Mutating a minibinder against the UPF0125 protein CK424_03755

The binder covers a surface of CK424_03755, a UPF0125 protein from Legionellaceae, that is made largely of strands and loops. One loop presents a phenylalanine, a glycine and an arginine in a row, and around it lie a tyrosine, several aliphatic side chains and charges of both signs. All structures and outcomes here are computed rather than measured, with each effect taken from a comparison of interface scores for predicted complexes.

Target sequence: MQKNTSELFCDLVYVPAGASPLVYSIPWSPQTTVADILNTSKIQQTHPETDTLAVGIFGRCVQRDTPVKPGDRIELYRPLLIDPKEKRRQIAKHK

Starting binder, 84 residues in three helices: SPESEEEYQRRQREFAELTRRLLRVAAEERGEEEADPAVRAKLTVLFNTLVAQGVSPEEAFNILAEALPEILREIDEEAAAAQQ

Co-folded model of the target and the binder:
């Protein structure tokens, strides 16, 4: 249920293996960090694998103690599980 | 070091454009006008994941475009398994 228009929010997005995306809309307040967003969402209770995942804001990795801005989208990044041939191609191109 | 607001907006526009192109290719692969929601979500997250891992946006597009048939098959297999 949406609050009044004076409230601010951040999004948290995670795509588990083999499942549809999980999207959370979390109220923002001054001094909110990425860790606060993760804790408020309670995603660790349903998806404990997220405890060790890299986290970012729109494609850029950040630390869990990073302050967030209203409207930021926090993303949890699952490692790509592409077959070994695709991983090797990716590594070779990175060189 | 922190990204400026201008750099942040430019990055968002670039990612949106590359993601749109990728979704268009995926829809064409299936003979559809638009990629379905599962394809849209998975490709968007995969693109952002690659970039977060240090792959350039252009390379992330190329990798995903090359792997697209396999990714689409995986989505279909995931849907079939969910019916079991």
């Amino acid at each position: 249920m949406q609050k009044n228009t004076s409230e601010l929010f951040c999004d948290l997005v995670y795509v588990p293996a083999g499942a549809s995306p999980l999207v959370y809309s979390i109220p923002w307040s001054p001094q909110t960090t990425v860790a606060d967003i993760l804790n408020t969402s309670k995603i660790q209770q349903t998806h404990p694998e997220t405890d060790t995942l890299a986290v970012g804001i729109f494609g850029r990795c950040v630390q869990r103690d990073t302050p967030v801005k209203p409207g930021d989208r926090i993303e949890l990044y699952r490692p790509l599980l592409i077959d070994p041939k695709e991983k090797r191609r990716q590594i070779a191109k990175h060189k | 070091s922190p990204e400026s607001e201008e750099e942040y907006q430019r990055r968002q526009r670039e990612f949106a454009e590359l993601t749109r192109r990728l979704l268009r290719v995926a829809a064409e692969e299936r003979g559809e006008e638009e990629a379905d929601p599962a394809v849209r979500a998975k490709l968007t997250v995969l693109f952002n994941t690659l970039v977060a891992q240090g792959v350039s946006p252009e390379e992330a597009f190329n990798i995903l475009a090359e792997a697209l048939p396999e990714i689409l098959r995986e989505i279909d297999e995931e849907a079939a398994a969910a019916q079991q």

In the starting model, the binder's first helix sets Tyr8, Gln12 and Phe15 against target Phe58, while binder Arg11 hydrogen-bonds to that residue's backbone. Binder Glu3 and Glu5 form salt bridges with target Arg60 and Lys69. The second helix lies across target Val15, Pro21, Gly59, Glu75, Tyr77 and Leu80. Each mutant is made from, and compared with, the best design so far, called the parent.

The mutant E5K/R11G/L50E is inferior by the score. It has no reliably modelled pose, so only the old contacts offer clues. Lys5 puts a positive charge where Glu5 paired with target Lys69, Gly11 lacks the side chain that reached target Phe58 and Arg60, and Glu50 replaces a hydrophobic partner of target Leu80. Any of these could contribute.

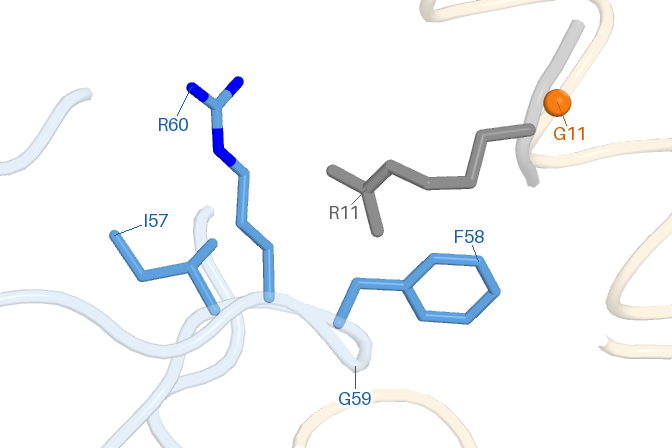
R11G laid onto the parent's pose near target Ile57, Phe58, Gly59 and Arg60, with the old side chain gray, the new residue orange and the target blue. Each close-up shows one of several predicted models, with close polar atoms joined by dashes; a bond that most other predictions lack is treated as absent in the text.

Q83A is predicted to be neutral. Neither glutamine nor alanine at this position in the third helix keeps any contact with the target, which probably explains the indifference. The parent is unchanged.

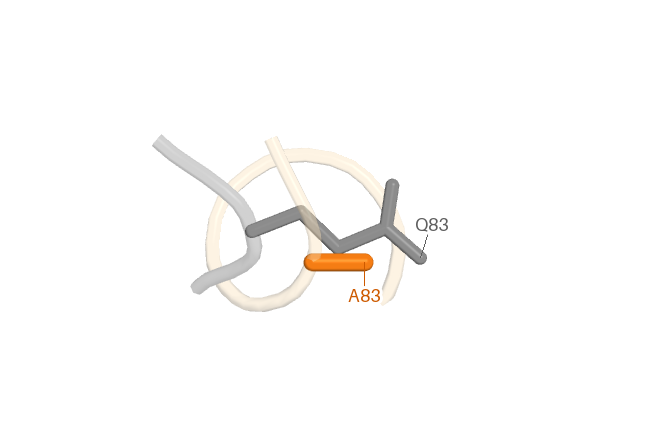
Q83A, with the parent laid onto the mutant's pose and no target residue near enough to draw.

N48G/T49S, in the second helix, is predicted to boost binding greatly. Asn48 rested against target Gly59 and hydrogen-bonded to target Glu75, whereas Gly48 only grazes them. Ser49 keeps the threonine's contact with target Tyr77 but gives up Leu80, and binder Val51 now meets target Gly59. Smaller side chains may let the helix settle more snugly against the loop, which could outweigh a lost hydrogen bond. The effects of the two mutations cannot be separated, and both enter the new parent.

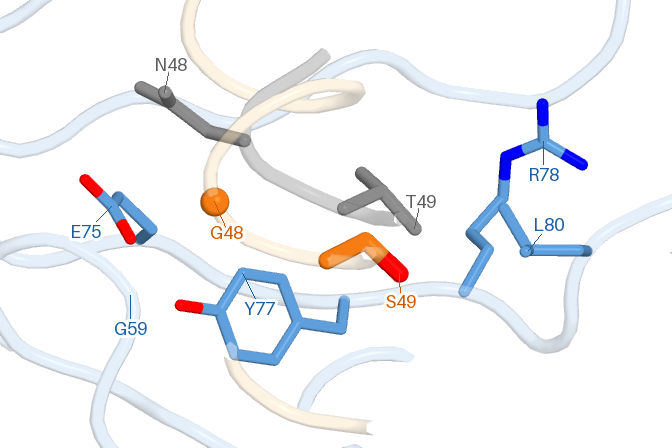
N48G and T49S beside target Gly59, Glu75, Tyr77, Arg78 and Leu80.

P2A/K42L/G48L is predicted to be very damaging, and the binder can no longer be placed with confidence. In the parent, Pro2 has no lasting contact and Lys42 only brushes target Val15 and Pro21. Crowding by Leu48 near target Gly59, Glu75 and Tyr77 is a plausible cause, though this mutant alone cannot establish it.

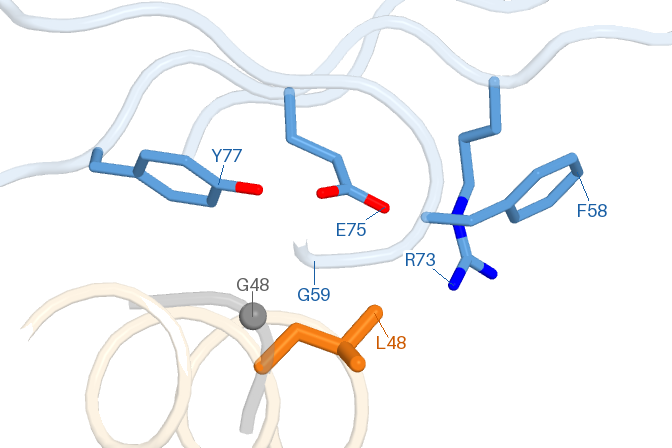
G48L among target Phe58, Gly59, Arg73, Glu75 and Tyr77.

On its own, R11V is predicted to diminish binding sharply, and it leaves no dependable pose. Arg11 reaches from the first helix to hydrogen-bond with the backbone of target Ile57 and Phe58, and it lies against target Arg60 despite their shared charge. Valine is short and its side chain cannot donate hydrogen bonds. The arginine's contacts therefore seem to be worth more than any repulsion costs.

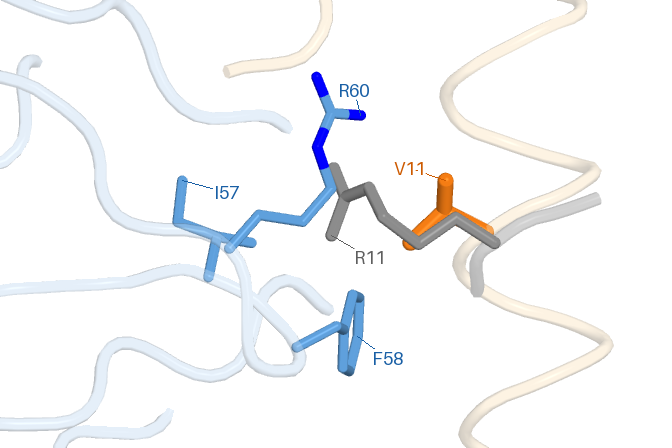
R11V next to target Ile57, Phe58 and Arg60.

The combination R11E/G48N/E78L is predicted to be harmful. Glu11 might be expected to pair with target Arg60, but it hardly reaches it. Asn48 recovers the hydrogen bond to target Glu75, and Leu78 touches target Ala19 as well as Gly18. The pose shifts: binder Tyr8 meets target Arg60 and binder Gln12 bonds to the target Phe58 backbone, while binder Ser1, Glu3 and Glu5 lose interactions with target Arg60 or Lys69. Local gains can evidently come with losses elsewhere.

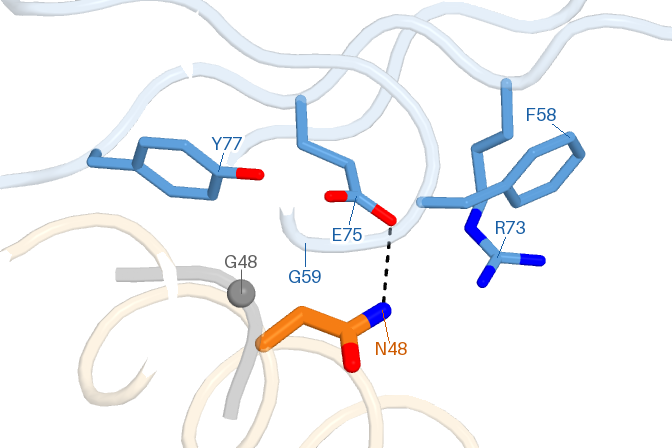
G48N with target Phe58, Gly59, Arg73, Glu75 and Tyr77.

G48L alone is far inferior by the score, with no trustworthy placement of the binder. The leucine is thus sufficient for a large loss without P2A or K42L. Gly48 skims target Gly59, Glu75 and Tyr77, and the likely reading is that a bulky, nonpolar side chain does not fit this close, partly polar spot.

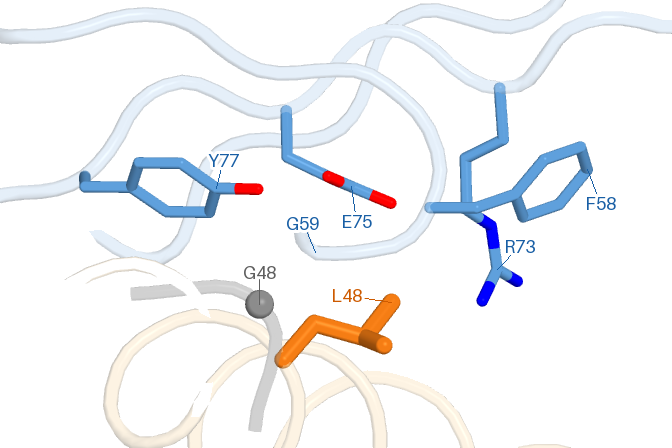
G48L facing target Gly59, Glu75 and Tyr77, with Phe58 and Arg73 also drawn.

For R11M/Q12E/A38L, the prediction is strongly deleterious, and the pose is uncertain. Methionine keeps much of the length of Arg11 but cannot make its hydrogen bonds to the target backbone. Glu12 brings a negative charge to target Phe58, and Leu38 adds bulk where alanine rested on target Pro21. Given the result of R11V, losing the arginine may be explanation enough.

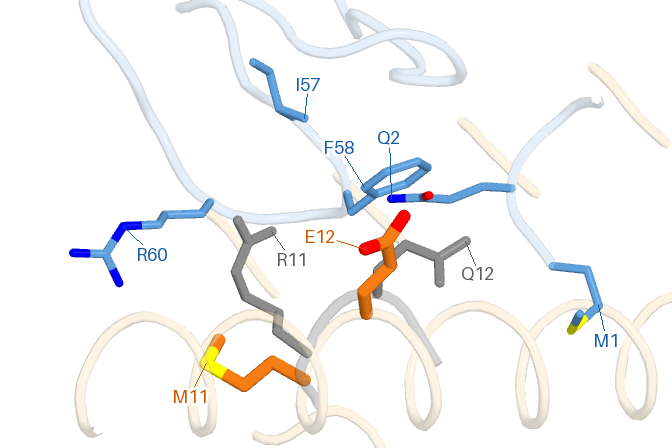
R11M and Q12E laid onto the parent's pose, near target Met1, Gln2, Ile57, Phe58 and Arg60.

Q12N is predicted to be very harmful. The side chain keeps its amide, is one methylene shorter, and still touches target Phe58. The losses appear elsewhere: binder Tyr8 comes off Phe58, while target Arg60 loses its hydrogen bond with binder Ser1 and its packing with binder Glu3. Perhaps the shorter residue can reach the ring only by unsettling the start of the first helix.

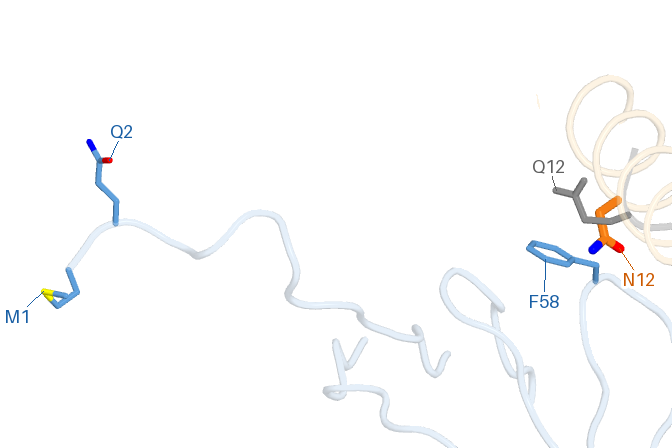
Q12N beside target Phe58, Met1 and Gln2.

With E5F/R11K, binding is predicted to diminish greatly, and no convincing complex emerges. Phe5 cannot form the salt bridge to target Lys69. Lys11 retains a positive charge but lacks the broad guanidinium group that bonds to the backbone of target Ile57 and Phe58. Charge alone may not suffice at position 11, although the accompanying mutation leaves that open.

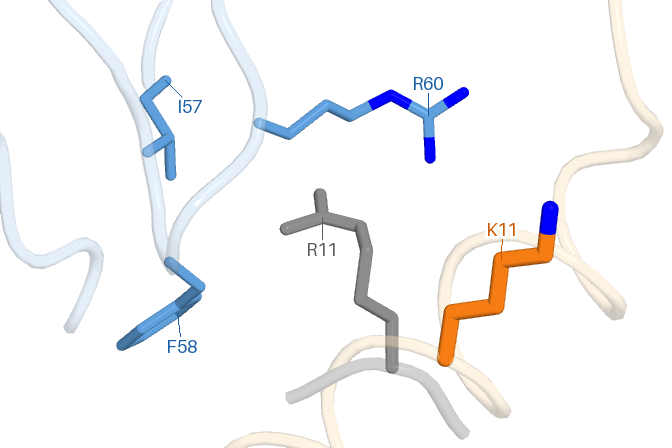
R11K near target Ile57, Phe58 and Arg60.

By the score, S1Y/S49Y is inferior. Ser1 made a backbone hydrogen bond with target Arg60, which Tyr1 merely brushes. Tyr49 keeps the contact with target Tyr77 and extends to Leu80, so touching more of the target does not guarantee a gain. The cost could lie in the lost bond or in the added bulk under the second helix.

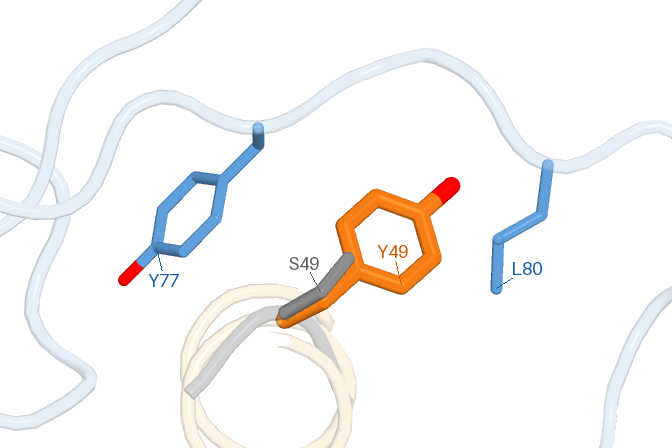
S49Y with target Tyr77 and Leu80.

Q12K is predicted to be beneficial, and it joins N48G/T49S in the parent. Lys12 lies against target Phe58 as the glutamine did. Its long aliphatic stem and positive tip may suit an aromatic ring, which would fit the poor showing of the shorter asparagine. The contacts themselves do not explain the gain, since binder Ser1, Thr44 and Leu50 lose interactions with target Arg60, Arg73 and Pro84, respectively.

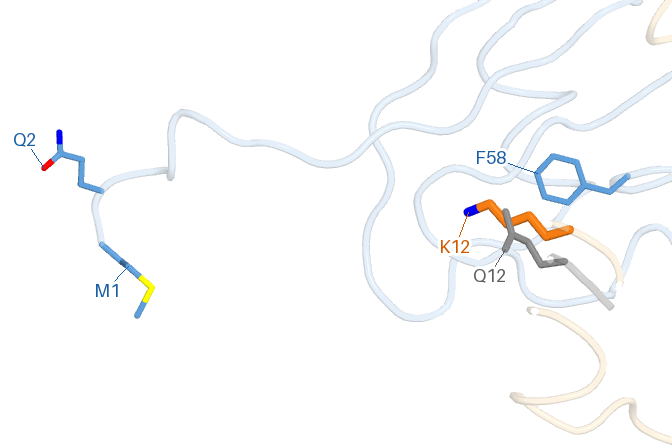
Q12K beside target Phe58, Met1 and Gln2.

The pair E3V/A52F is predicted to be severely damaging, and the binder's position becomes unreliable. Val3 removes the salt bridge with target Arg60. Ala52 sits against target Tyr77, with its backbone hydrogen-bonded directly to that of target Gly59. Such a bond needs the two chains close together, and a phenyl ring could force them apart. Either mutation may be responsible.

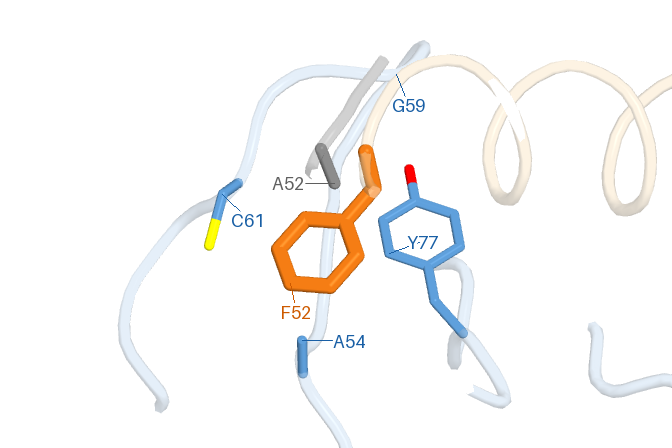
A52F among target Ala54, Gly59, Cys61 and Tyr77.

R20Q is predicted to be tolerated, with no real gain, and is not carried forward. Although position 20 belongs to the first helix, neither residue engages the target steadily, so its charge appears to matter little to the interface.

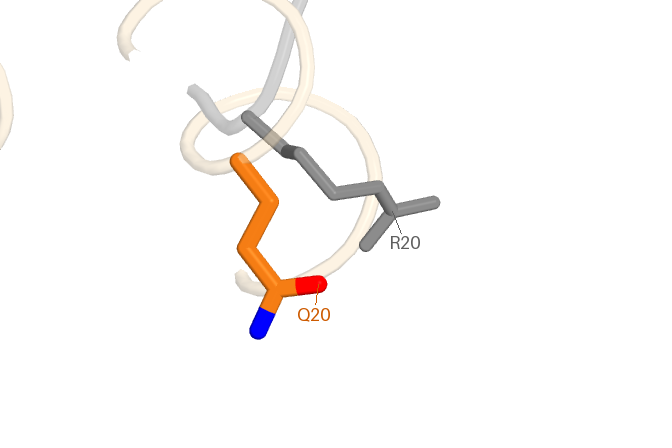
R20Q, with no target residue close enough to be shown.

Q53M, in the second helix, is predicted to be deleterious. Gln53 only grazed target Leu80, whereas Met53 lies against both Leu80 and Pro84, a seemingly good hydrophobic match. However, binder Lys42 now comes near target Arg78. Repulsion between those positive charges may offset the packing, though the link is uncertain.

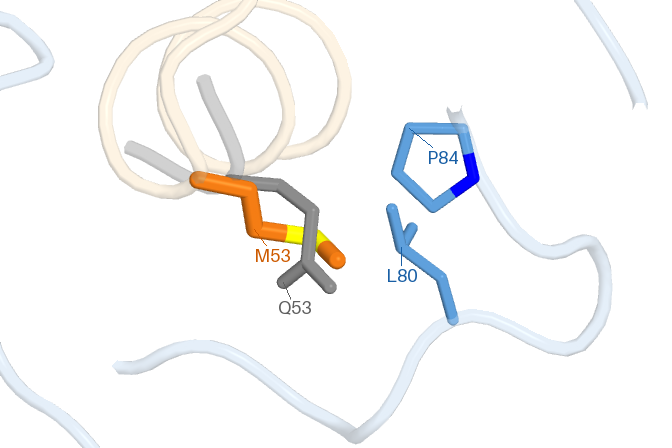
Q53M next to target Leu80 and Pro84.

The mutant E3I/Y8F/S49D is far inferior by the score and yields no credible pose. Ile3 cannot form a salt bridge with target Arg60. Phe8 keeps the ring that lay against target Phe58 and Lys69, but lacks the hydroxyl that bonded to target Asp72. Asp49 introduces a charge against target Tyr77, where it could be costly to bury. The loss cannot be assigned to any one of them.

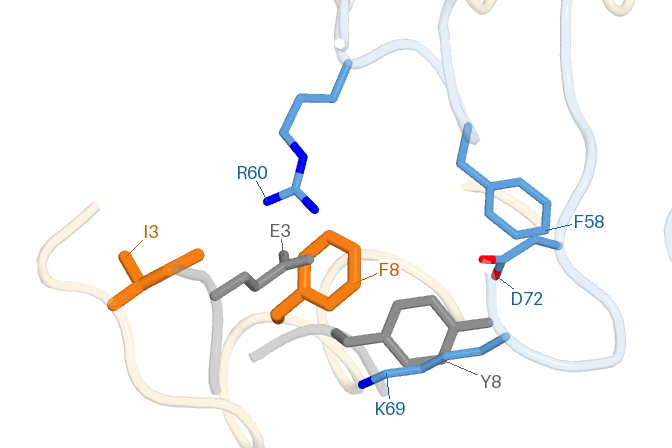
Y8F and E3I with target Phe58, Arg60, Lys69 and Asp72.

A16E/L18F/E29V, all in the first helix, is predicted to be advantageous and becomes the parent. Glu16 lightly touches target Phe58, where alanine made no steady contact, and positions 18 and 29 have no regular target partner before or after. Farther off, binder Thr44 and Leu50 regain target Arg73 and Pro84, and binder Glu66 meets target Ile91. The effect may be indirect, through the way the helices sit together, and no single mutation can be credited.

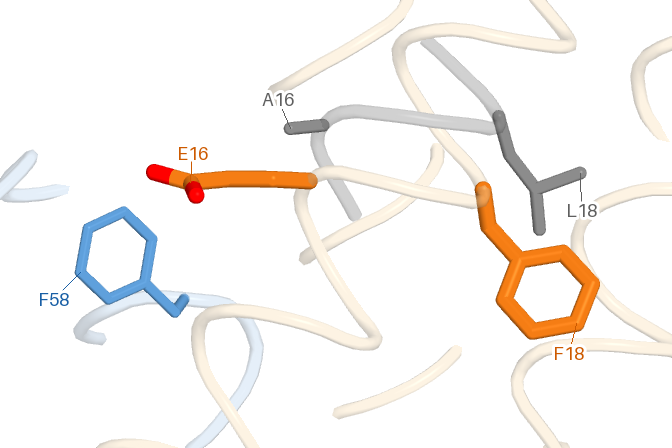
A16E and L18F, shown with target Phe58.

The best design overall carries Q12K/A16E/L18F/E29V/N48G/T49S. It is far superior to the starting binder by the score, and its interface is predicted with confidence.

Final sequence: SPESEEEYQRRKREFEEFTRRLLRVAAEVRGEEEADPAVRAKLTVLFGSLVAQGVSPEEAFNILAEALPEILREIDEEAAAAQQ

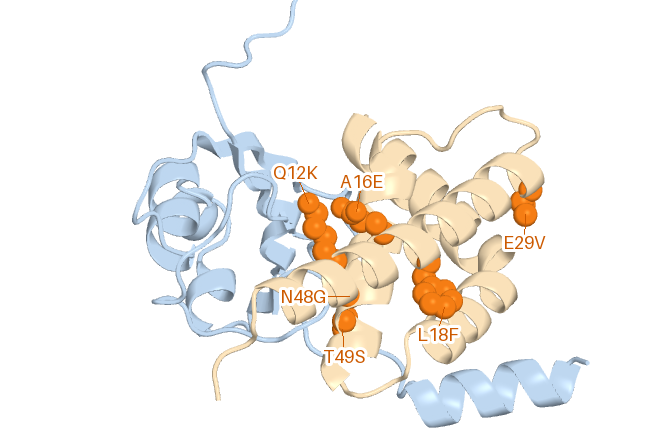
The whole final complex, with the target pale blue, the binder pale orange and the side chains that differ from the start as orange spheres.

The predictions favor a binder that holds the target from Ile57 to Arg60 with two helices. On the first, they favor arginine at position 11 for hydrogen bonds to the target backbone, and every mutant that replaces it is inferior. Target Phe58 is surrounded by binder Tyr8, Phe15 and a long side chain at position 12, where lysine is superior to glutamine and asparagine is far inferior. Binder Glu3 and Glu5 complement target Arg60 and Lys69, and the Tyr8 hydroxyl serves target Asp72. These look worth keeping, although they are changed only in combinations.

On the second helix, the predictions favor small residues facing target Gly59 and Tyr77: Gly48, Ser49 and Ala52, the last with its backbone bond to the loop. Binder Ala38, Ala41 and Val45 cover the nonpolar patch at target Val13, Val15 and Pro21. On the third helix, Glu59, Glu66 and Glu70 pair with target Arg88, Lys95 and Lys87 in the final model, though no mutant tests them.

The clearest things to avoid are leucine at binder position 48, loss of Arg11 and a shortened side chain at position 12. Methionine at 53 is also disfavored, as are, less certainly, large residues at 49 and 52. On this surface, close approach and well-placed polar groups appear to do more for predicted binding than added hydrophobic bulk.